# Binding a strand edge of an RlpA-like barrel protein

The target was an RlpA-like double-psi beta-barrel domain-containing protein from Phreatobacter, possibly a single domain of it.

Target sequence: MSRFVVSAVFAVACSLLSGSAQAQYAGNMDDTWQSVLRRWVGNGWKPFHEGGYNFQAPSMDGRRFGAGLRAGEPVTFVAICGNCTTVRLIVRDASNTVLVDVTPRSGPSTASLTPRQTSAGSIQLIPIECRRDTCPVRYTSFTPR

The binder was an 85-residue miniprotein, which began as: MLKFEIEFKSAKELAEKLLKIFEELKKQGFEIDKISLIPKNKNGDEDPFDWIAPKKSELDYFLKGFIKFIKKLGAKKVIMRIWER

In silico complex, binder last:
């Protein structure tokens, strides 16, 4: 009689723990994005695009976009992904020199810099531990004004 | 925000069209704050290129960088959004 009651309690507890572990890897991208916006907008930063740029990025090399960098003006790039652990975020100048290369352990990836020279740079976004050939990625830049 | 849809047959044609738009906006006293250029590659995918307003002295670097980007994509159309300061 008590063996069946104990078994039911353990099964429920195991289900709850499994759900918690999955939440660490597969965040809801819309909820995560709203958290990113609240953090940066709440601190006076303005997003280039509130909805962000949304795309599928290959797991091997990600995707690379143009990004204008202005000398002396702070900029922050934030990226998130779905079905992956985090995003490797690489900012390069027009000469292809790496200015920032960050890979957090998990969650949103953030790169902040004040460029030393104005250039037509790029941003590369690589979904890390992507479970598929491509993973959804969302990003925007923020500026303090 | 101003939005332009720009079709072109070559990167040189695009650069000429962009320069005309920038010059006209400057004549009107429009102070550019931000520029977003979204070319569509041959598969229709968007590849954004965002720039905080280039000064006149930076325009050459801006156009050269974007032209290099456009050539890799094979794009024939760009959607440009411009925000005023």
């Amino acid at each position: 009689m008590s063996r069946f009651v104990v078994s039911a309690v353990f099964a429920v507890a195991c289900s709850l723990l499994s759900g918690s572990a999955q939440a660490q890897y597969a965040g809801n991208m819309d909820d995560t994005w709203q958290s990113v916006l609240r953090r940066w907008v709440g601190n006076g930063w303005k997003p280039f695009h509130e909805g962000g740029y949304n795309f599928q990025a290959p797991s091997m090399d990600g995707r690379r976009f143009g990004a204008g960098l202005r000398a002396g003006e702070p900029v922050t790039f934030v990226a998130i992904c779905g079905n992956c652990t985090t995003v490797r975020l690489i900012v390069r100048d027009a000469s292809n020199t790496v200015l920032v290369d960050v890979t957090p352990r998990s969650g949103p990836s953030t790169a902040s810099l004040t460029p030393r020279q104005t250039s037509a740079g790029s941003i590369q976004l690589i979904p890390i531990e992507c479970r598929r050939d491509t993973c959804p990625v969302r990003y925007t830049s923020f500026t303090p004004r | 925000m101003l939005k332009f849809e720009i079709e072109f047959k070559s990167a040189k044609e695009l650069a000429e069209k962009l320069l005309k738009i920038f010059e006209e906006l400057k004549k009107q006293g429009f102070e550019i704050d931000k520029i977003s250029l979204i070319p569509k590659n041959k598969n229709g995918d968007e590849d954004p290129f965002d720039w905080i307003a280039p000064k006149k002295s930076e325009l050459d670097y801006f156009l050269k960088g974007f032209i290099k980007f456009i050539k890799k994509l094979g794009a024939k159309k760009v959607i440009m959004r411009i925000w005023e300061r």

The site centered on the target's strand from Arg63 to Leu69. Around it lay the target's Phe48, His49, Tyr53 and Tyr139, along with Arg70 and the stretch from Thr118 to Gly121. All structures and outcomes here came from computation, and no affinity was measured. Each candidate was built from, and compared with, the best design so far, called the working design.

## The flanks of the site

The first candidate changed the binder's Lys34 to Glu and Lys55 to Arg. Lys34 had rested on the target's Phe48, and Lys55 against the like-charged target Arg70. From what the model said, the pair likely diminished binding. No reliable pose emerged, so neither mutation could be singled out, although arginine would have preserved any repulsion from Arg70.

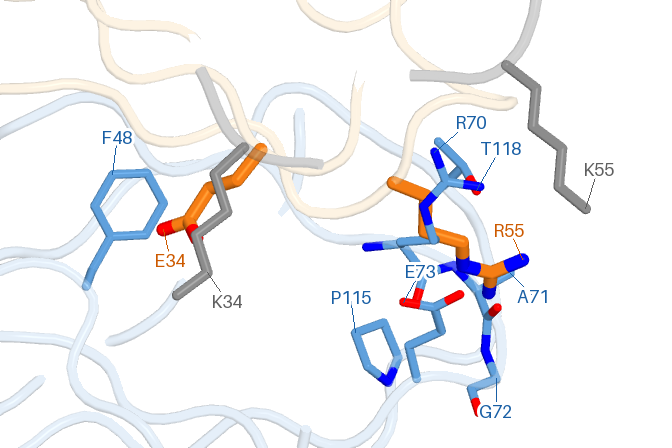
Lys34 to Glu and Lys55 to Arg, overlaid on the earlier pose near target Phe48 and Arg70, with old side chains gray, new ones orange and target residues blue. Here and below, any dashes link polar atoms that lie close in one sampled model; the discussion ignores those that don't recur across predictions.

Next came Asp45 to Ser with Glu58 to Val. Asp45 had grazed the target's Arg63, while Glu58 had formed a salt bridge with target Arg70 and touched Thr118. With these swapped in, the design ended up a weaker predicted binder, and its placement was uncertain. Valine cannot make a salt bridge, a plausible cause that the paired mutations left unproven.

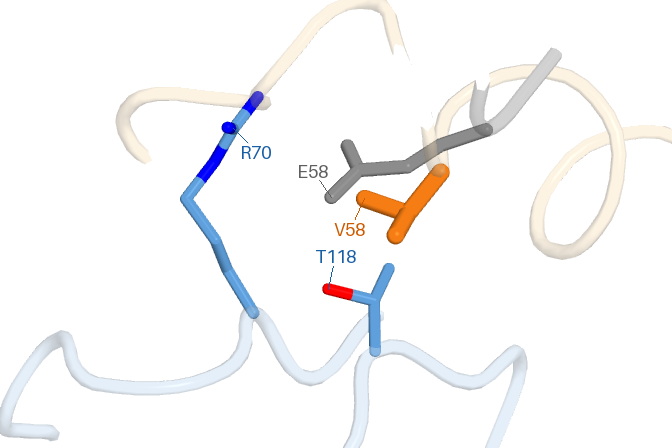
Glu58 to Val, overlaid on the earlier pose beside target Arg70 and Thr118.

## The binder's third strand

One candidate combined Lys34 to Glu, Phe49 to Trp, Ala53 to Val and Phe69 to Tyr. On the target, Lys34 had touched Phe48, Phe49 had covered Gly66 and Ala120, Ala53 had made a backbone hydrogen bond to Arg70, and Phe69 had skimmed Arg64 through Gly66. Predicted engagement of the target waned. The model could not settle on a pose; tryptophan may have been too bulky, but any of the mutations could have contributed.

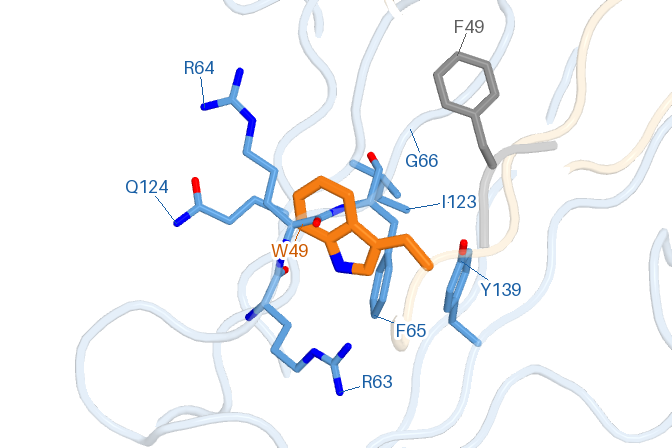
Phe49 to Trp, overlaid on the earlier pose near target Arg63 through Gly66.

Asp50 to Ile was tried alone. The aspartate had packed against the target's Phe48 and Tyr53, hydrogen-bonded to Tyr53 and paired its backbone with target Gly68. By the model's account, the mutation likely weakened binding, and no dependable pose remained. Isoleucine usually suits strands, so the missing polar side chain was the more probable trouble.

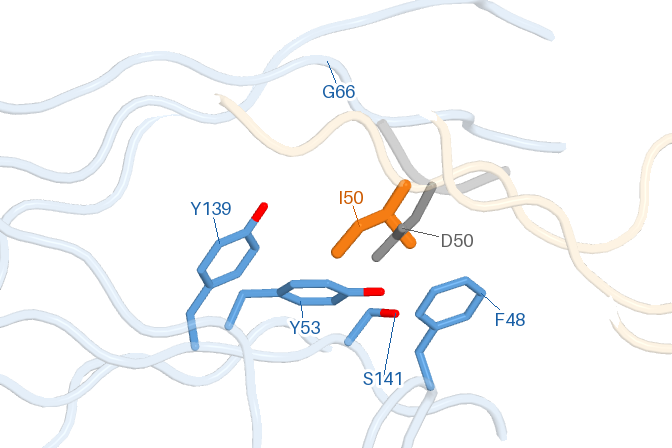
Asp50 to Ile near target Phe48, Tyr53 and Gly66.

Asp50 to Val put a smaller hydrophobic residue against the same target rings. This swap also gave a weaker predicted binder with no trustworthy pose. Together, the two results suggested that the position needed a hydrogen-bonding group or tolerated beta branching poorly. The starting sequence remained the working design.

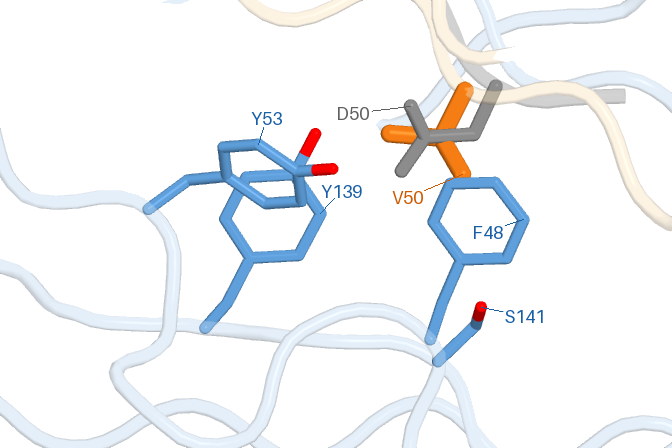
Asp50 to Val near target Phe48, Tyr53 and Tyr139.

Pro48 to Leu altered a binder residue that had sat on the target's Tyr53 and Phe65. Computed engagement intensified greatly, and this became the working design. Leu48 kept those contacts, reached target His49 and Tyr139, and formed a backbone hydrogen bond with target Gly66. Proline lacks an amide hydrogen, so leucine probably improved strand pairing while also filling the aromatic patch. Nearby, the binder's Asp50 switched its hydrogen bond from target Tyr53 to His49, and the binder's Glu46 bonded to Tyr53 instead.

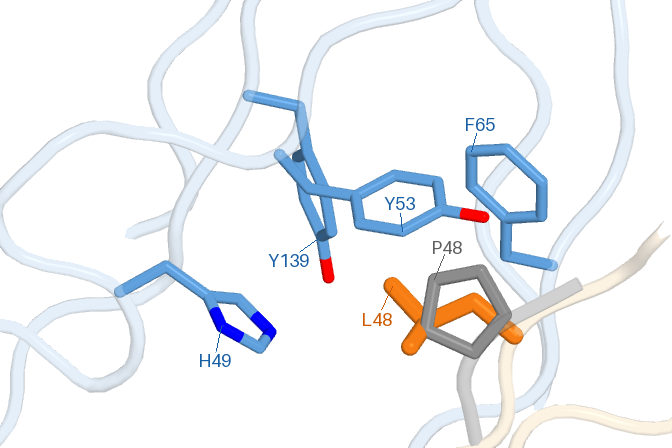
Pro48 to Leu among target His49, Tyr53, Phe65 and Tyr139.

The following candidate carried Ile35 to Val, Lys40 to Ile, Trp51 to Phe and Lys77 to Thr. Trp51 had lain on the target's Gly68 and Ala120, Ile35 had brushed target Phe48, and neither lysine had made steady contact. According to the model, the set likely enhanced binding, and all four were kept. Phe51 only grazed the target, but the binder's Phe49 gained contact with target Ala67, and its Phe62 with target Ser119. The smaller ring perhaps let its neighbors settle closer, though no mutation was tested separately.

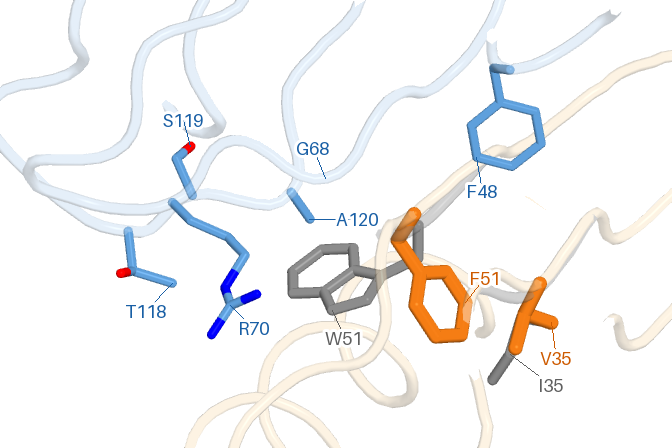
Trp51 to Phe and Ile35 to Val, with target Phe48, Gly68 and Ala120.

Leu48 to Gln, Phe49 to Met, Ile52 to Lys and Trp83 to Tyr came together. On the target, Leu48 had packed on Tyr53 and Phe65, Phe49 on Gly66, Ala67 and Ala120, and Ile52 on Phe48 and Arg145, while Trp83 had just reached Phe48. Swapping these in left a far weaker predicted binder. Gln48 retained the backbone bond but lost target Phe65, Met49 lost target Ala67, and the binder's Asp50 no longer bonded to target His49. New contacts, from Lys52 to the backbone of target Arg145 and from Tyr83 to target His49, did not compensate. Poorer hydrophobic packing was a likely contributor.

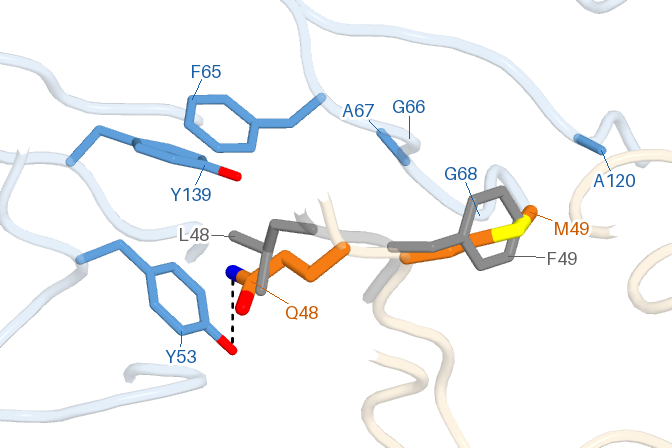
Leu48 to Gln and Phe49 to Met, with target Tyr53, Phe65, Ala67 and Ala120.

## The second helix and the neighboring strands

Ile52 to Ser was paired with Tyr61 to Phe. Ile52 had touched the target's Phe48 and Arg145, and Tyr61 the target's Thr118 and Ser119. Modelled engagement strengthened, and both mutations entered the working design. Phe61 held the same contacts without a hydroxyl, while Ser52 made only glancing ones. The binder's Pro54 now packed on target Arg70 and its Trp83 on target Phe48, although its Asp33 lost a salt bridge to target Arg145. A small reseating of the binder may have explained the gain.

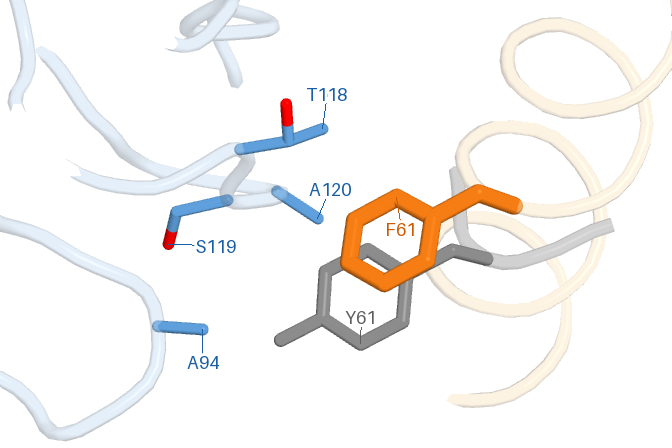
Tyr61 to Phe beside target Thr118, Ser119 and Ala120.

Another candidate made Lys34 to Leu, Phe49 to His, Glu58 to Trp and Phe62 to Met. On the target, Lys34 had contacted Phe48, Phe49 had covered Gly66, Ala67 and Ala120, Glu58 had paired with Arg70, and Phe62 had spanned Gly68, Arg70, Thr118 and Ala120. The model indicated that binding likely fell sharply, and it offered no credible pose. Giving up both phenylalanines and the salt bridge at once probably removed too much.

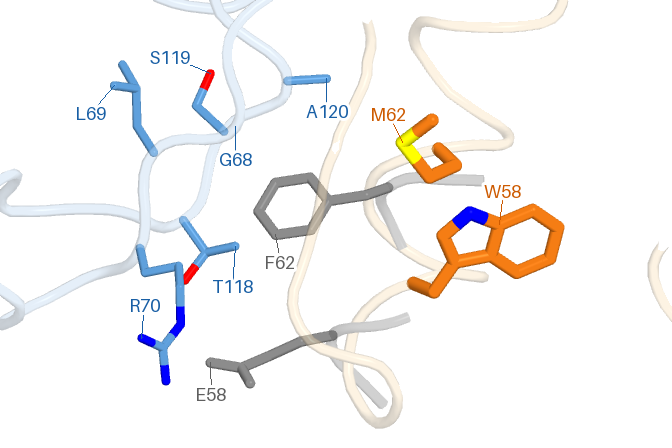
Phe62 to Met and Glu58 to Trp, overlaid on the earlier pose near target Gly68, Arg70 and Thr118.

Val35 to Ala, Leu48 to Phe, Phe49 to Pro and Phe61 to Tyr followed. Val35 had lightly touched the target's Phe48, Leu48 had filled the aromatic patch, Phe49 had covered the target strand, and Phe61 had met target Thr118 and Ser119. With these in place, the design was a much weaker predicted binder and could not be placed reliably. Proline within the pairing strand was a natural suspect, though it was not isolated.

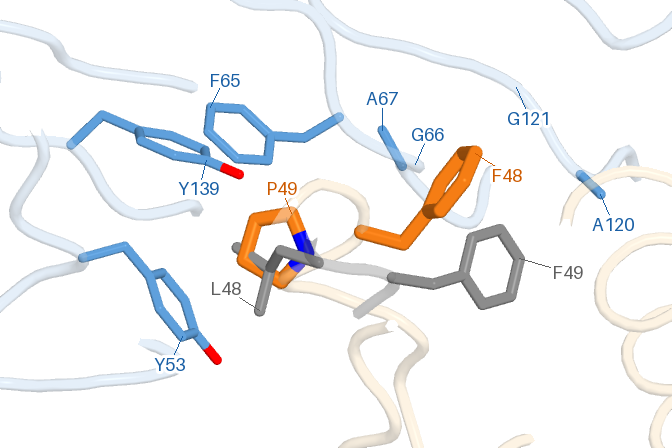
Phe49 to Pro and Leu48 to Phe, with target Tyr53, Phe65, Gly66 and Ala120.

## Loops, helices and strand edge

Ser10 to Thr changed a binder loop residue that had no steady target contact. Predicted engagement persisted essentially unchanged, and the mutation was not kept. Threonine likewise stayed clear of the target, presumably leaving its extra methyl group nothing to contribute.

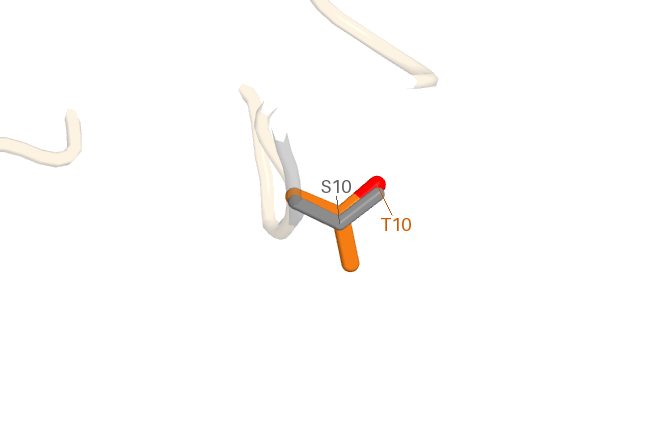
Ser10 to Thr, with no target residue close enough to draw.

Glu16 to Lys reversed a charge in the binder's first helix, also without a lasting target contact. From what the model said, it likely had little effect on binding, and Glu16 stayed. The lysine found no partner either, and was probably too distant for its charge to matter.

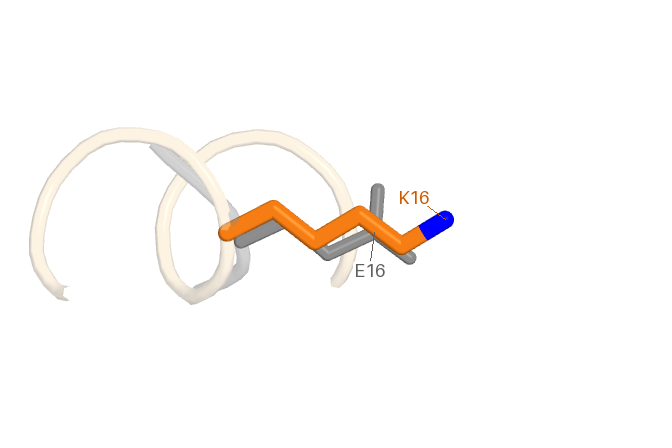
Glu16 to Lys, with no target residue near enough to show.

Leu48 to Met, Pro54 to Gln, Glu58 to Met and Phe62 to Leu were made jointly. Leu48 had packed on the target's Tyr53, Phe65 and Tyr139, and the other three had all contacted target Arg70. These swaps produced a far weaker predicted binder without a convincing pose. Stripping the partners from Arg70 was a plausible reason, but the methionine at binder position 48 could have shared the blame.

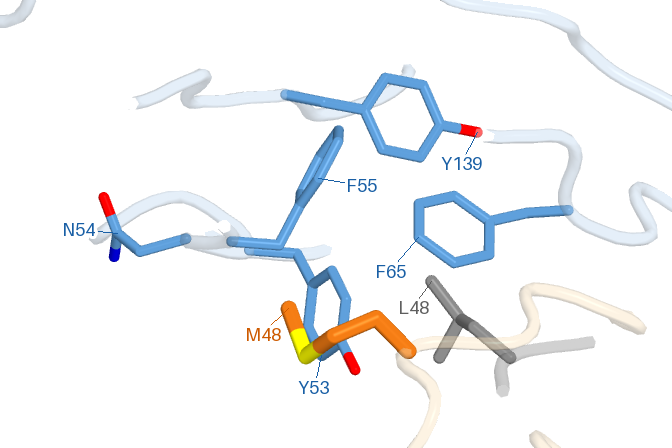
Leu48 to Met, overlaid on the earlier pose near target Tyr53, Phe65 and Tyr139.

Phe61 to Gly removed the binder ring that had lain on target Thr118 and Ser119. Computed engagement declined. Gly61 made no steady contact, and although the binder's Glu58 and Phe62 picked up those target residues, its Pro54 and Phe62 slipped off target Arg70. The ring probably helped seat the helix, which glycine may also have made less stable.

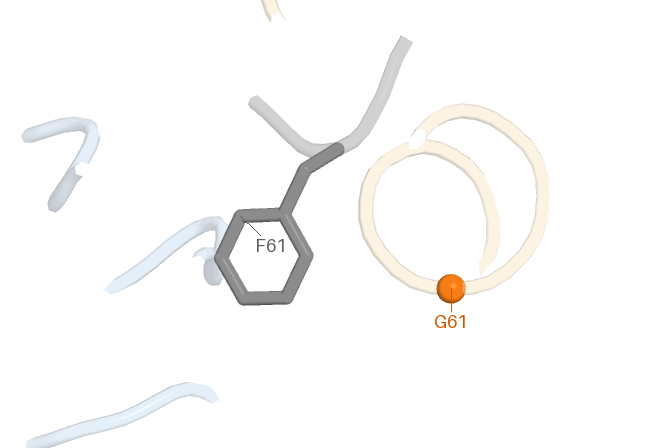
Phe61 to Gly, with the old binder overlaid on the new pose and no target residue close enough to draw.

Glu46 to Asp was combined with Phe49 to Tyr. Glu46 had hydrogen-bonded to target Tyr53 and, through the backbone, to Arg63, while Phe49 had covered target Gly66, Ala67 and Ala120. In the model, binding likely dropped steeply. Asp46 lost those hydrogen bonds, and Tyr49 retained only Gly66. Aspartate may have been too short and the hydroxyl ill suited to a nonpolar surface, but their effects could not be separated.

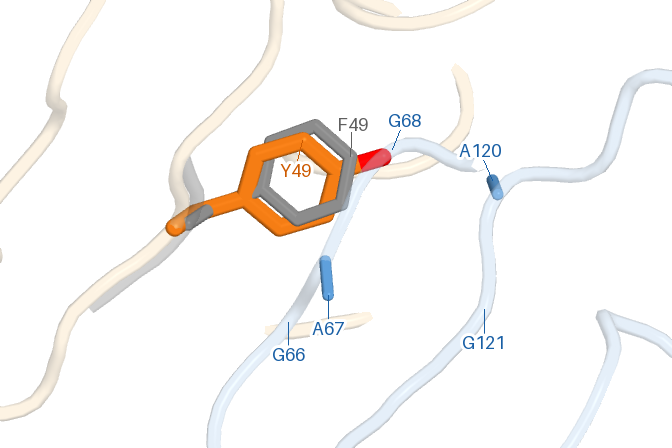
Phe49 to Tyr beside target Gly66, Ala67 and Ala120.

## What the target wanted

The best design carried Ile35 to Val, Lys40 to Ile, Pro48 to Leu, Trp51 to Phe, Ile52 to Ser, Tyr61 to Phe and Lys77 to Thr. It had a confidently modelled interface and far better predicted binding than the start.

Final sequence: MLKFEIEFKSAKELAEKLLKIFEELKKQGFEIDKVSLIPINKNGDEDLFDFSAPKKSELDFFLKGFIKFIKKLGAKTVIMRIWER

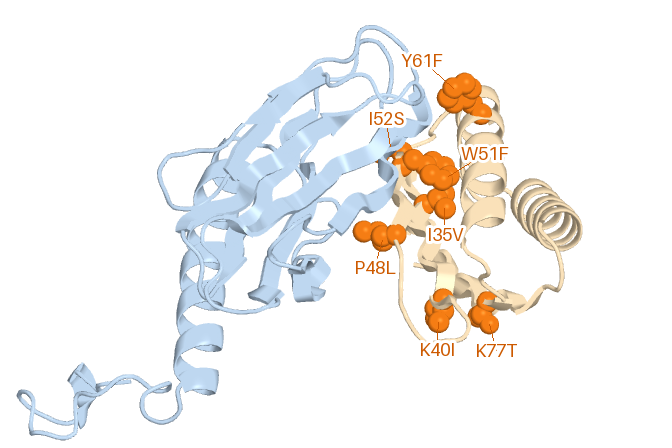
The final complex, with the target pale blue, the binder pale orange and side chains that differ from the start as orange spheres.

The predictions favored a binder strand paired with the target's Gly66 and Gly68. The clearest gain came from leucine at binder position 48, against target Tyr53, Phe65 and Tyr139. Aspartate at binder position 50, finally bonded to target His49, had earlier outperformed isoleucine and valine, and an aromatic ring at binder position 61 suited target Thr118 and Ser119.

With less certainty, since these positions changed only in groups, the predictions favored the binder's Phe49 and Phe62 over the target's small glycine and alanine residues, its Glu46 reaching target Tyr53, and its Glu58 and Pro54 beside target Arg70. The binder's Lys34 and Trp83 covered target Phe48. The computed results argued against proline in the pairing strand, beta-branched hydrophobic residues at position 50, glycine at position 61, and combinations that gave up the Phe49 ring's packing or the salt bridge to target Arg70.